# An antibody interface with a HicA family toxin

The target was a HicA family toxin from Actinomycetes, part of a type II toxin-antitoxin system. The site ran from the end of a helix, through a loop, onto neighbouring strands and the turn between them. All structures and outcomes here came from a computational model and, though plausible, have not been verified by experiment.

Target sequence: MPVLVMAPLTSATMGEQWPSLRGRRMRAILERLCGDPVRREGSHCTFRSPKTGELFTFAYHDNREIRGHMVRRILVVDVGLKTEEARREAR

Starting antibody Fv: VH: QVQLVQSGAEVKKPGASVKLSCKASGYKYTHFFLHWVRQAPGQSLEWLGWIMPIIGIAQYSQKFQDRVTITRDTSARTSYMELSSLRSGDTAVYFCARRHKLGGGSFIGYWGKGTLVTVSS VL: DIQMTQSPDSLAVSLGERATINCKSSQSLVFKGLGKQFVAWYQQKPGQPPKVLIYWTDKRASGVPDRFSASGSGTDFTLTISSLQAADVAVYYCHQDLNVPPTFGQGTKVEIK

The two are predicted to dock like this:
Amino acid sequence: MPVLVMAPLTSATMGEQWPSLRGRRMRAILERLCGDPVRREGSHCTFRSPKTGELFTFAYHDNREIRGHMVRRILVVDVGLKTEEARREAR
Amino acid sequence: QVQLVQSGAEVKKPGASVKLSCKASGYKYTHFFLHWVRQAPGQSLEWLGWIMPIIGIAQYSQKFQDRVTITRDTSARTSYMELSSLRSGDTAVYFCARRHKLGGGSFIGYWGKGTLVTVSS
Amino acid sequence: DIQMTQSPDSLAVSLGERATINCKSSQSLVFKGLGKQFVAWYQQKPGQPPKVLIYWTDKRASGVPDRFSASGSGTDFTLTISSLQAADVAVYYCHQDLNVPPTFGQGTKVEIK
Repeated sequence: MPVLVMAPLTSATMGEQWPSLRGRRMRAILERLCGDPVRREGSHCTFRSPKTGELFTFAYHDNREIRGHMVRRILVVDVGLKTEEARREAR
Repeated sequence: QVQLVQSGAEVKKPGASVKLSCKASGYKYTHFFLHWVRQAPGQSLEWLGWIMPIIGIAQYSQKFQDRVTITRDTSARTSYMELSSLRSGDTAVYFCARRHKLGGGSFIGYWGKGTLVTVSS
Repeated sequence: DIQMTQSPDSLAVSLGERATINCKSSQSLVFKGLGKQFVAWYQQKPGQPPKVLIYWTDKRASGVPDRFSASGSGTDFTLTISSLQAADVAVYYCHQDLNVPPTFGQGTKVEIK
């Protein structure tokens, strides 16, 4: 299959759609959206998604950066937010 | 102290709908799952669904998903449960209940007093 | 759905004697090493909402007398009342919240013999 090559997207446009967050910030967002974690064990917290009812585990350190694509995956896939809702929460 | 104040008893005919309310106080309403659970006379407890009020997302038991709707009004600190197409088997006490503060999971720790719904044929 | 099956359905016990209630889940209640977080026991008296007695499999809720204890793992769980009192006459339910829907056992009615 041919690969469609279009005008280059700037790295700023692609990267700025989903900010990186510190682990502390991400945990605070998850606690707000999912409530207190089911359990916290070391760098791991287990949350329940309000949308899916599924448990998911979040591993972090308070000052470590979580890259934007991971922020998106956690909020959209694990928590179950729509993309625009997830973008607003990540700000 | 956590309080969940439920609306009064209802008598309905088959085919009707009922909308029950649950007003919360004594805690940060938006930060806890709120459950709806019913108990038919002489029977066990049956989960209907929950809502996480801060984002307004609800999830329902598969058995009831076609007939139950759970909503909230954040400014009123109130959750609502509506059950449609009522039948005599829906006669039960309907509880709203909050997740336990000490449990990290979703288990139910604080219960309203319940609302009796009677569906008479 | 995870079914919770209690035994016995009813139990008559003399005052001061031990009451034992068993509960079995239709599948393991362990999630990624978390094996205690998903089981609770409730007491319900006529005309009242349920009251949590035990959470996290074996942790007594605040204000619950120490004659109530519980244990279990995986699929097998037990509630014990070590010395039955008149105030303990009630229906008891086990409950899981590992999976949606959260489910309850069918209940065990405890009476004085």

Numbering is sequential along each chain. Antibody residues are marked heavy or light, and unmarked residues belong to the target. Each mutant was built from, and compared with, the best design so far, called the incumbent.

## The strand face at V38 and L55

The first mutant, light L34->N / light F38->K, replaced a leucine lying against R39 and a ring resting on V38 and L55. Predicted binding was greatly reduced. The model could not place the mutant reliably, but polar side chains plausibly suited this nonpolar patch poorly.

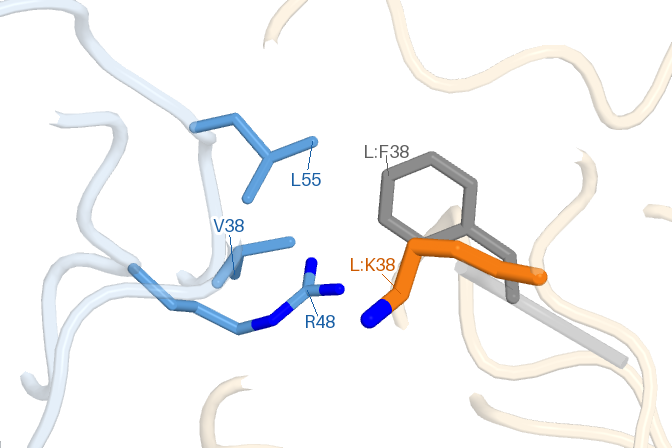
Light F38->K is overlaid on the earlier pose near V38, R48 and L55, with the old side chain gray, the new one orange and target residues blue. Only one of the repeated predictions is pictured each time, with dashes for its possible hydrogen bonds; a bond that most other predictions lack is treated as absent in the text.

Heavy G104->A / light F38->Y altered a glycine that grazed V38 and the same ring. This mutant scored far below the incumbent. The tyrosine kept L55 but lost V38, and the alanine made no lasting contact. Small additions may have been hard to accommodate around V38.

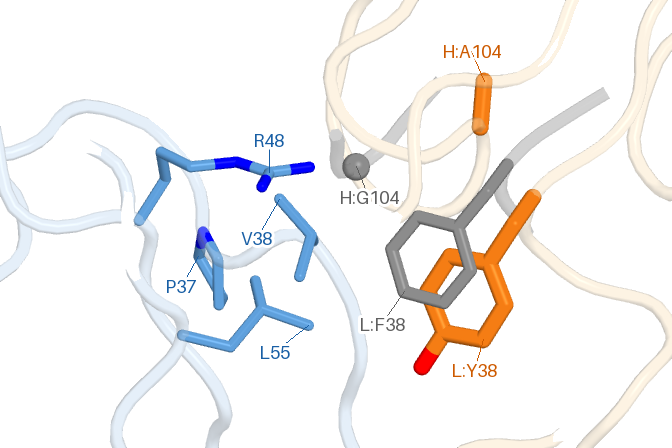
Light F38->Y and heavy G104->A are shown with P37, V38, R48 and L55.

## The helix end and P50

In heavy H31->R / heavy M52->F, the histidine had only brushed G35, while the methionine lay against C34, G35 and P50. Computed binding went up, and both swaps were kept. The arginine formed a salt bridge with D36, and the phenylalanine extended the packing to L33. Charge pairing, broader nonpolar coverage or both could explain the gain.

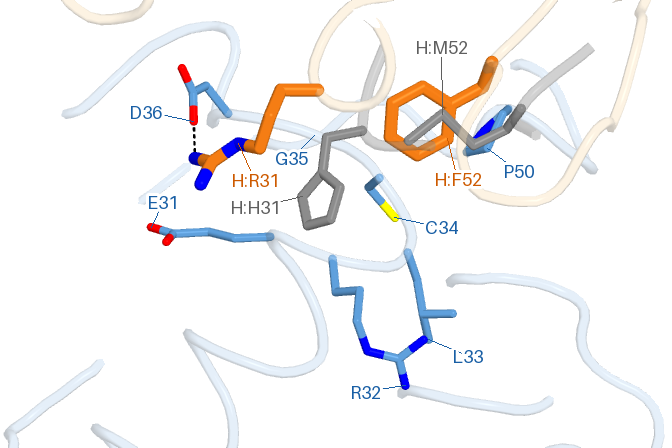
Heavy M52->F and heavy H31->R are shown with E31 through D36 and P50.

Heavy I54->Y / heavy I57->V changed residues touching R32 and K51, respectively. The pair was predicted to stabilize the complex and was carried forward. The tyrosine hydrogen-bonded to R32 and lay against R32 and L33, while the valine preserved the K51 contact. A ring with a polar tip probably suited this partly charged helix, although its effect was not isolated.

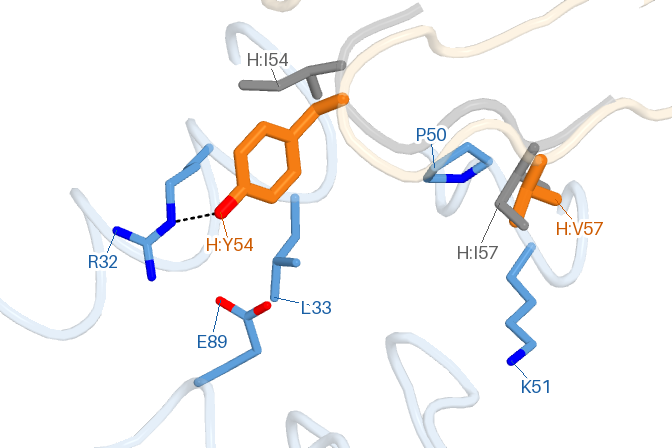
Heavy I54->Y and heavy I57->V are shown with R32, L33, P50, K51 and E89.

Next came heavy F52->N / heavy G105->K. The ring had covered R32 through G35 and P50, and the glycine had shared a backbone hydrogen bond with V38. The modelled interaction got much weaker. Asparagine offered only a bond to the L33 backbone, and lysine found no stable partner. Losing either the ring's packing or the backbone pairing could have been costly.

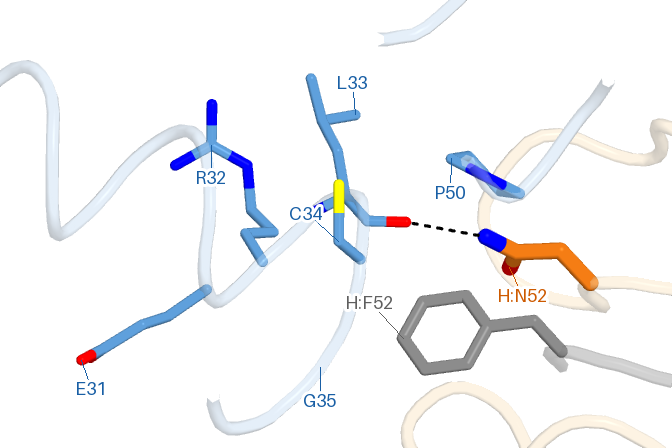
Heavy F52->N is shown with E31 through G35 and P50.

Heavy F52->S / light F31->Y changed that ring again, along with one resting on T46 and L55. Predicted binding was reduced. The tyrosine retained its packing and added a hydrogen bond to T57, but the serine scarcely reached L33 and P50, making it the likelier liability.

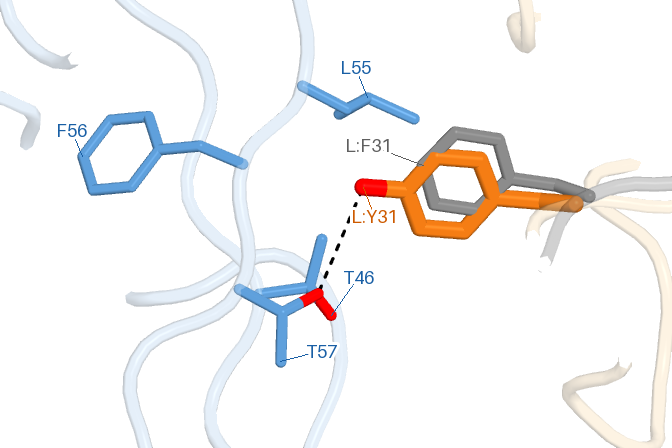
Light F31->Y is shown with T46, L55, F56 and T57.

## The central strands and the D36 loop

Light F31->Y / light P102->W paired the same swap over T46 and L55 with one at a proline lacking steady target contact. The mutant scored above the incumbent and replaced it. The tyrosine bonded to the L55 backbone, and the tryptophan settled against R48, as aromatic rings often do with arginine. Heavy Y54 also gained a hydrogen bond to E89. Together these apparently outweighed a lost salt bridge between light D97 and R48.

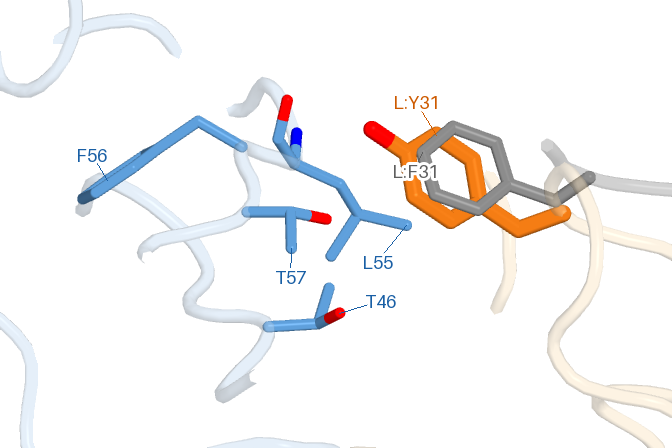
Light F31->Y is shown beside T46, L55, F56 and T57.

Heavy F32->L / light L34->V shrank a residue that skimmed D36 and another that spanned R39 and T46. Computed binding went down. The new leucine packed against D36, but the valine no longer reached T46, and heavy Y54 lost its bond to R32. Shorter reach across the strands may have contributed.

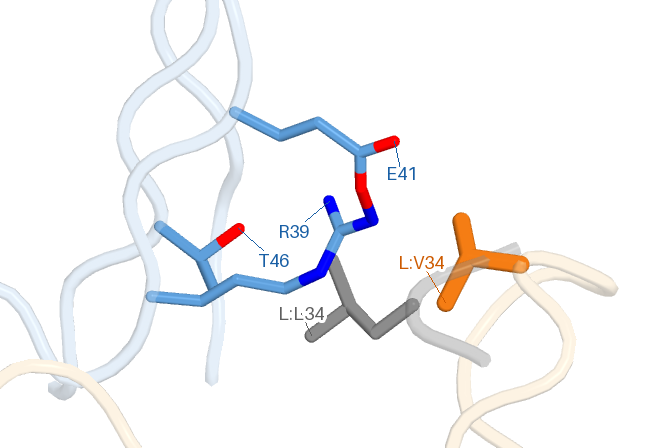
Light L34->V is shown with R39, E41 and T46.

In heavy Q59->L / heavy L102->Y, the glutamine had bonded to the K51 backbone and the leucine had touched D36. Predicted binding was essentially unchanged, so the incumbent stayed. The new leucine met T52, while the tyrosine lay along D36, P37 and R39 and made a backbone hydrogen bond to D36. These gains may merely have offset the lost K51 bond.

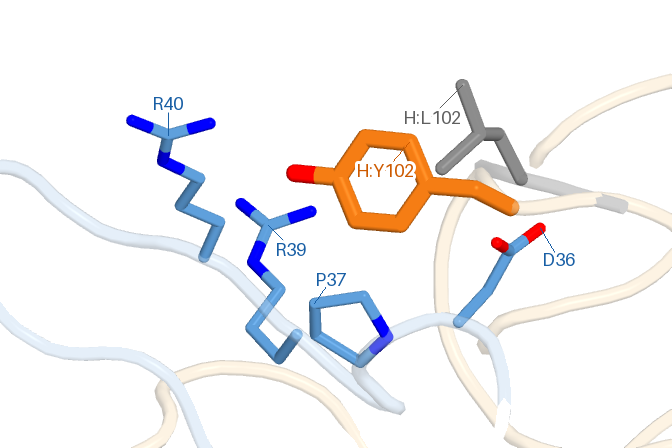
Heavy L102->Y is shown with D36, P37, R39 and R40.

Heavy F33->Y / light Y31->F added a hydroxyl to the ring on P50 and removed one from the ring on T46 and L55. The mutant scored about level with the incumbent and was not adopted. Both rings kept their packing, and a bond to the R48 backbone appeared as the bond to the L55 backbone vanished. Either the hydroxyls mattered little or their effects cancelled.

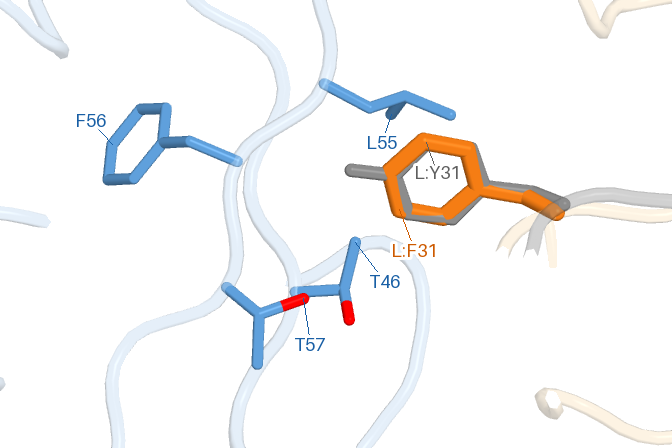
Light Y31->F is shown with T46, L55, F56 and T57.

## The helix end and the strand face together

Heavy F52->R / light L98->Y replaced the ring between the helix and P50, and a leucine whose backbone bonded to R48. The swaps were predicted to destabilize the complex severely. The arginine bonded to the backbone of E31, R32 and L33 but packed only against C34 and P50. The tyrosine kept the R48 bond and reached L55. New hydrogen bonds apparently could not replace the ring's coverage, and heavy Y54 also lost contacts.

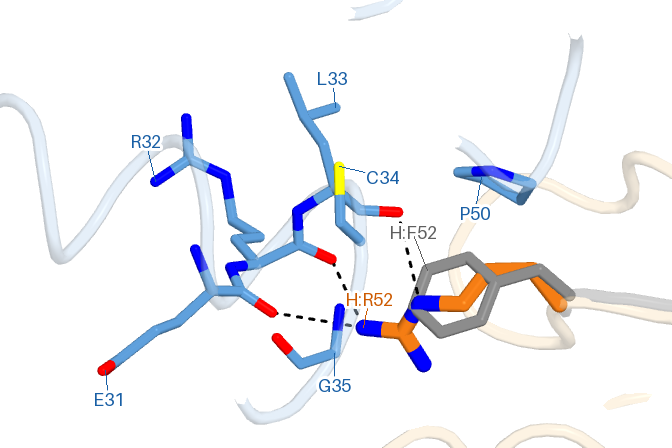
Heavy F52->R is shown with E31 through G35 and P50.

Light Y31->S / light F38->Y altered both rings on L55, which also touched T46 and V38, respectively. The modelled interaction weakened. The serine lost steady contact, the tyrosine again missed V38, and light K36 came near the like-charged R39. Thinner coverage of the strands was a likely cause.

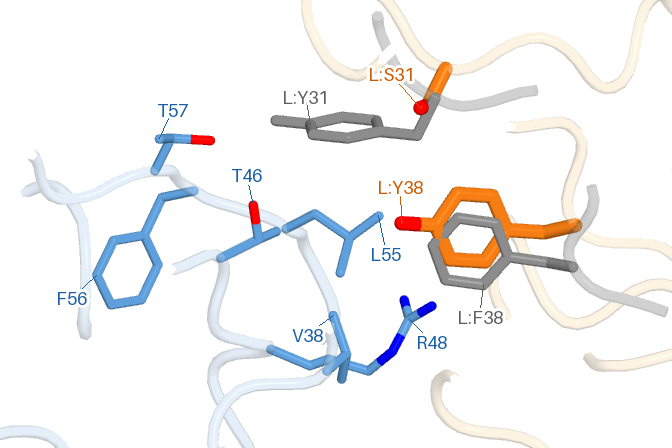
Light F38->Y and light Y31->S are shown with V38, T46, R48, L55, F56 and T57.

Heavy F52->R / light D97->Y combined the arginine swap at the helix with one at an aspartate whose backbone bonded to R48. Predicted binding was reduced. The tyrosine preserved that bond, while the arginine again traded packing for bonds to the helix backbone. The recurring loss pointed toward heavy position 52.

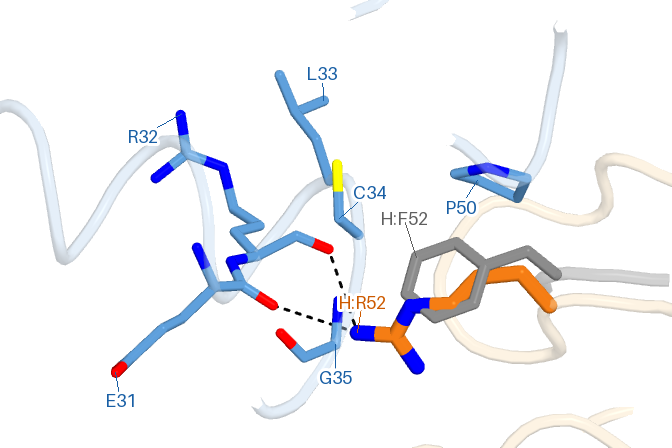
Heavy F52->R is shown near E31 through G35 and P50.

Heavy F52->S / heavy S106->D changed the same ring and a serine hydrogen-bonded to R48. Computed binding fell. The aspartate formed a salt bridge with R48 and touched V38, but the new serine left the helix and P50 largely uncovered. As in the earlier heavy F52->S mutant, heavy W50 also lost hold of P50, suggesting that the ring supported its neighbour.

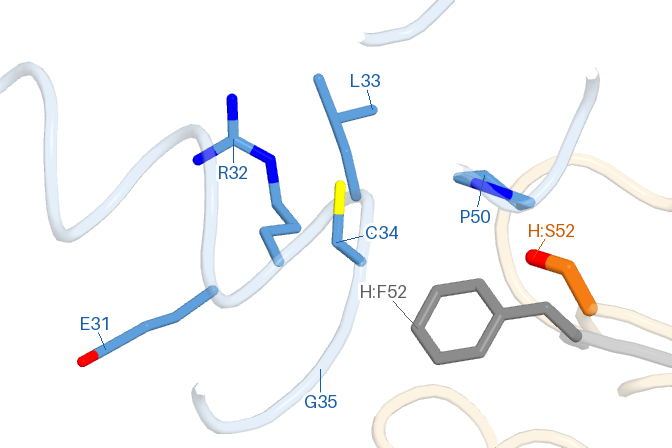
Heavy F52->S is shown with E31 through G35 and P50.

## Around P50 and L55

In heavy F33->E / heavy K101->R, the ring had rested on P50 and the lysine had grazed D36. The mutant scored below the incumbent. Neither new residue held a steady contact, and heavy W50 slipped off P50. A carboxylate was probably a poor substitute for a ring against proline.

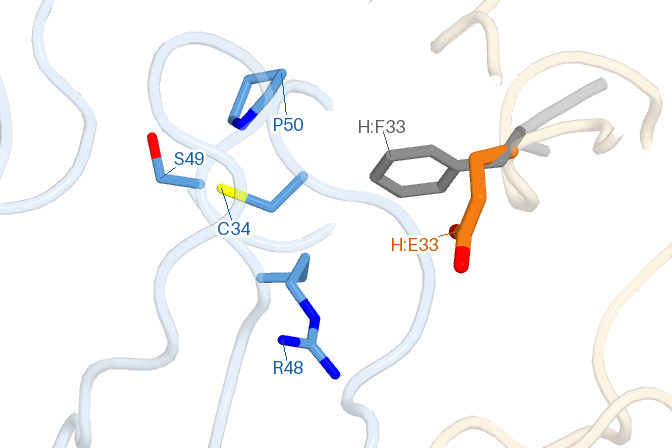
Heavy F33->E is shown with C34, R48, S49 and P50.

Heavy I55->Y / light Y31->S replaced an isoleucine on P50 and the tyrosine over T46 and L55. The pair was predicted to destabilize the complex. The new tyrosine reached L33, P50, K51 and L81 and bonded to the L33 backbone, but the serine hardly met L55. Heavy W50 and heavy F52 also lost contacts, so either crowding or the missing light-chain ring could have been responsible.

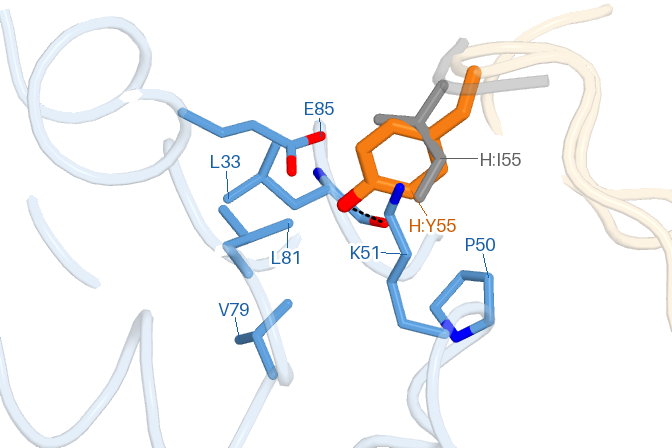
Heavy I55->Y is shown with L33, P50, K51, V79, L81 and E85.

Heavy F32->L / light L98->F changed the residue skimming D36 and the leucine bonded through its backbone to R48. Predicted binding was reduced. The new leucine still only skimmed D36, while the phenylalanine kept the R48 bond and added L55. These local contacts did not explain the decline, though heavy Y54 lost E89.

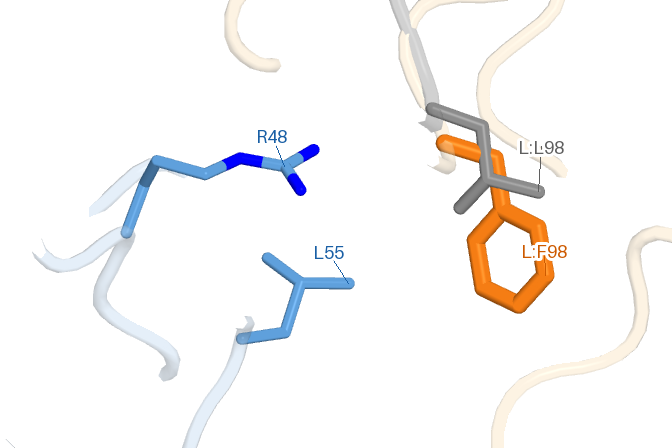
Light L98->F is shown with R48 and L55.

## The resulting interface

The best design carried heavy H31->R / heavy M52->F / heavy I54->Y / heavy I57->V / light F31->Y / light P102->W. Its predicted binding was greatly improved over the start, and its interface was modelled with confidence. Heavy R31 now lay against R32, without the earlier salt bridge to D36.

Final sequence: VH: QVQLVQSGAEVKKPGASVKLSCKASGYKYTRFFLHWVRQAPGQSLEWLGWIFPYIGVAQYSQKFQDRVTITRDTSARTSYMELSSLRSGDTAVYFCARRHKLGGGSFIGYWGKGTLVTVSS VL: DIQMTQSPDSLAVSLGERATINCKSSQSLVYKGLGKQFVAWYQQKPGQPPKVLIYWTDKRASGVPDRFSASGSGTDFTLTISSLQAADVAVYYCHQDLNVPWTFGQGTKVEIK

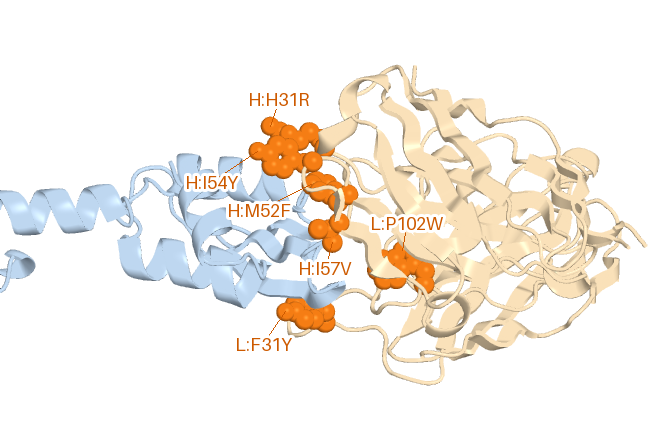
The final complex is shown with the target pale blue, the antibody pale orange and side chains differing from the start as orange spheres.

## What the target wants from a binder

Although swaps were tested only in pairs, the predictions favored aromatic coverage of two areas. At the helix end and P50, they favored phenylalanine at heavy 52, flanked by heavy W50 and a ring at heavy 33, with heavy Y54 bonding to R32 and E89. On the strands, they favored a ring at light 31 over T46 and L55, phenylalanine at light 38 over V38 and L55, leucine at light 34 across R39 and T46, and tryptophan at light 102 against R48. Between these areas, heavy R99 and heavy G105 bonded to the backbone from D36 to V38, and the backbones of light D97 and light L98 held R48.

The predictions disfavored mutants with small, polar or charged replacements for these rings, tyrosine at light 38, larger residues at heavy G104 or G105, leucine at heavy 32, or aromatics at light 97 or 98. Extra hydrogen bonds and salt bridges did not rescue predicted binding when the central packing was lost.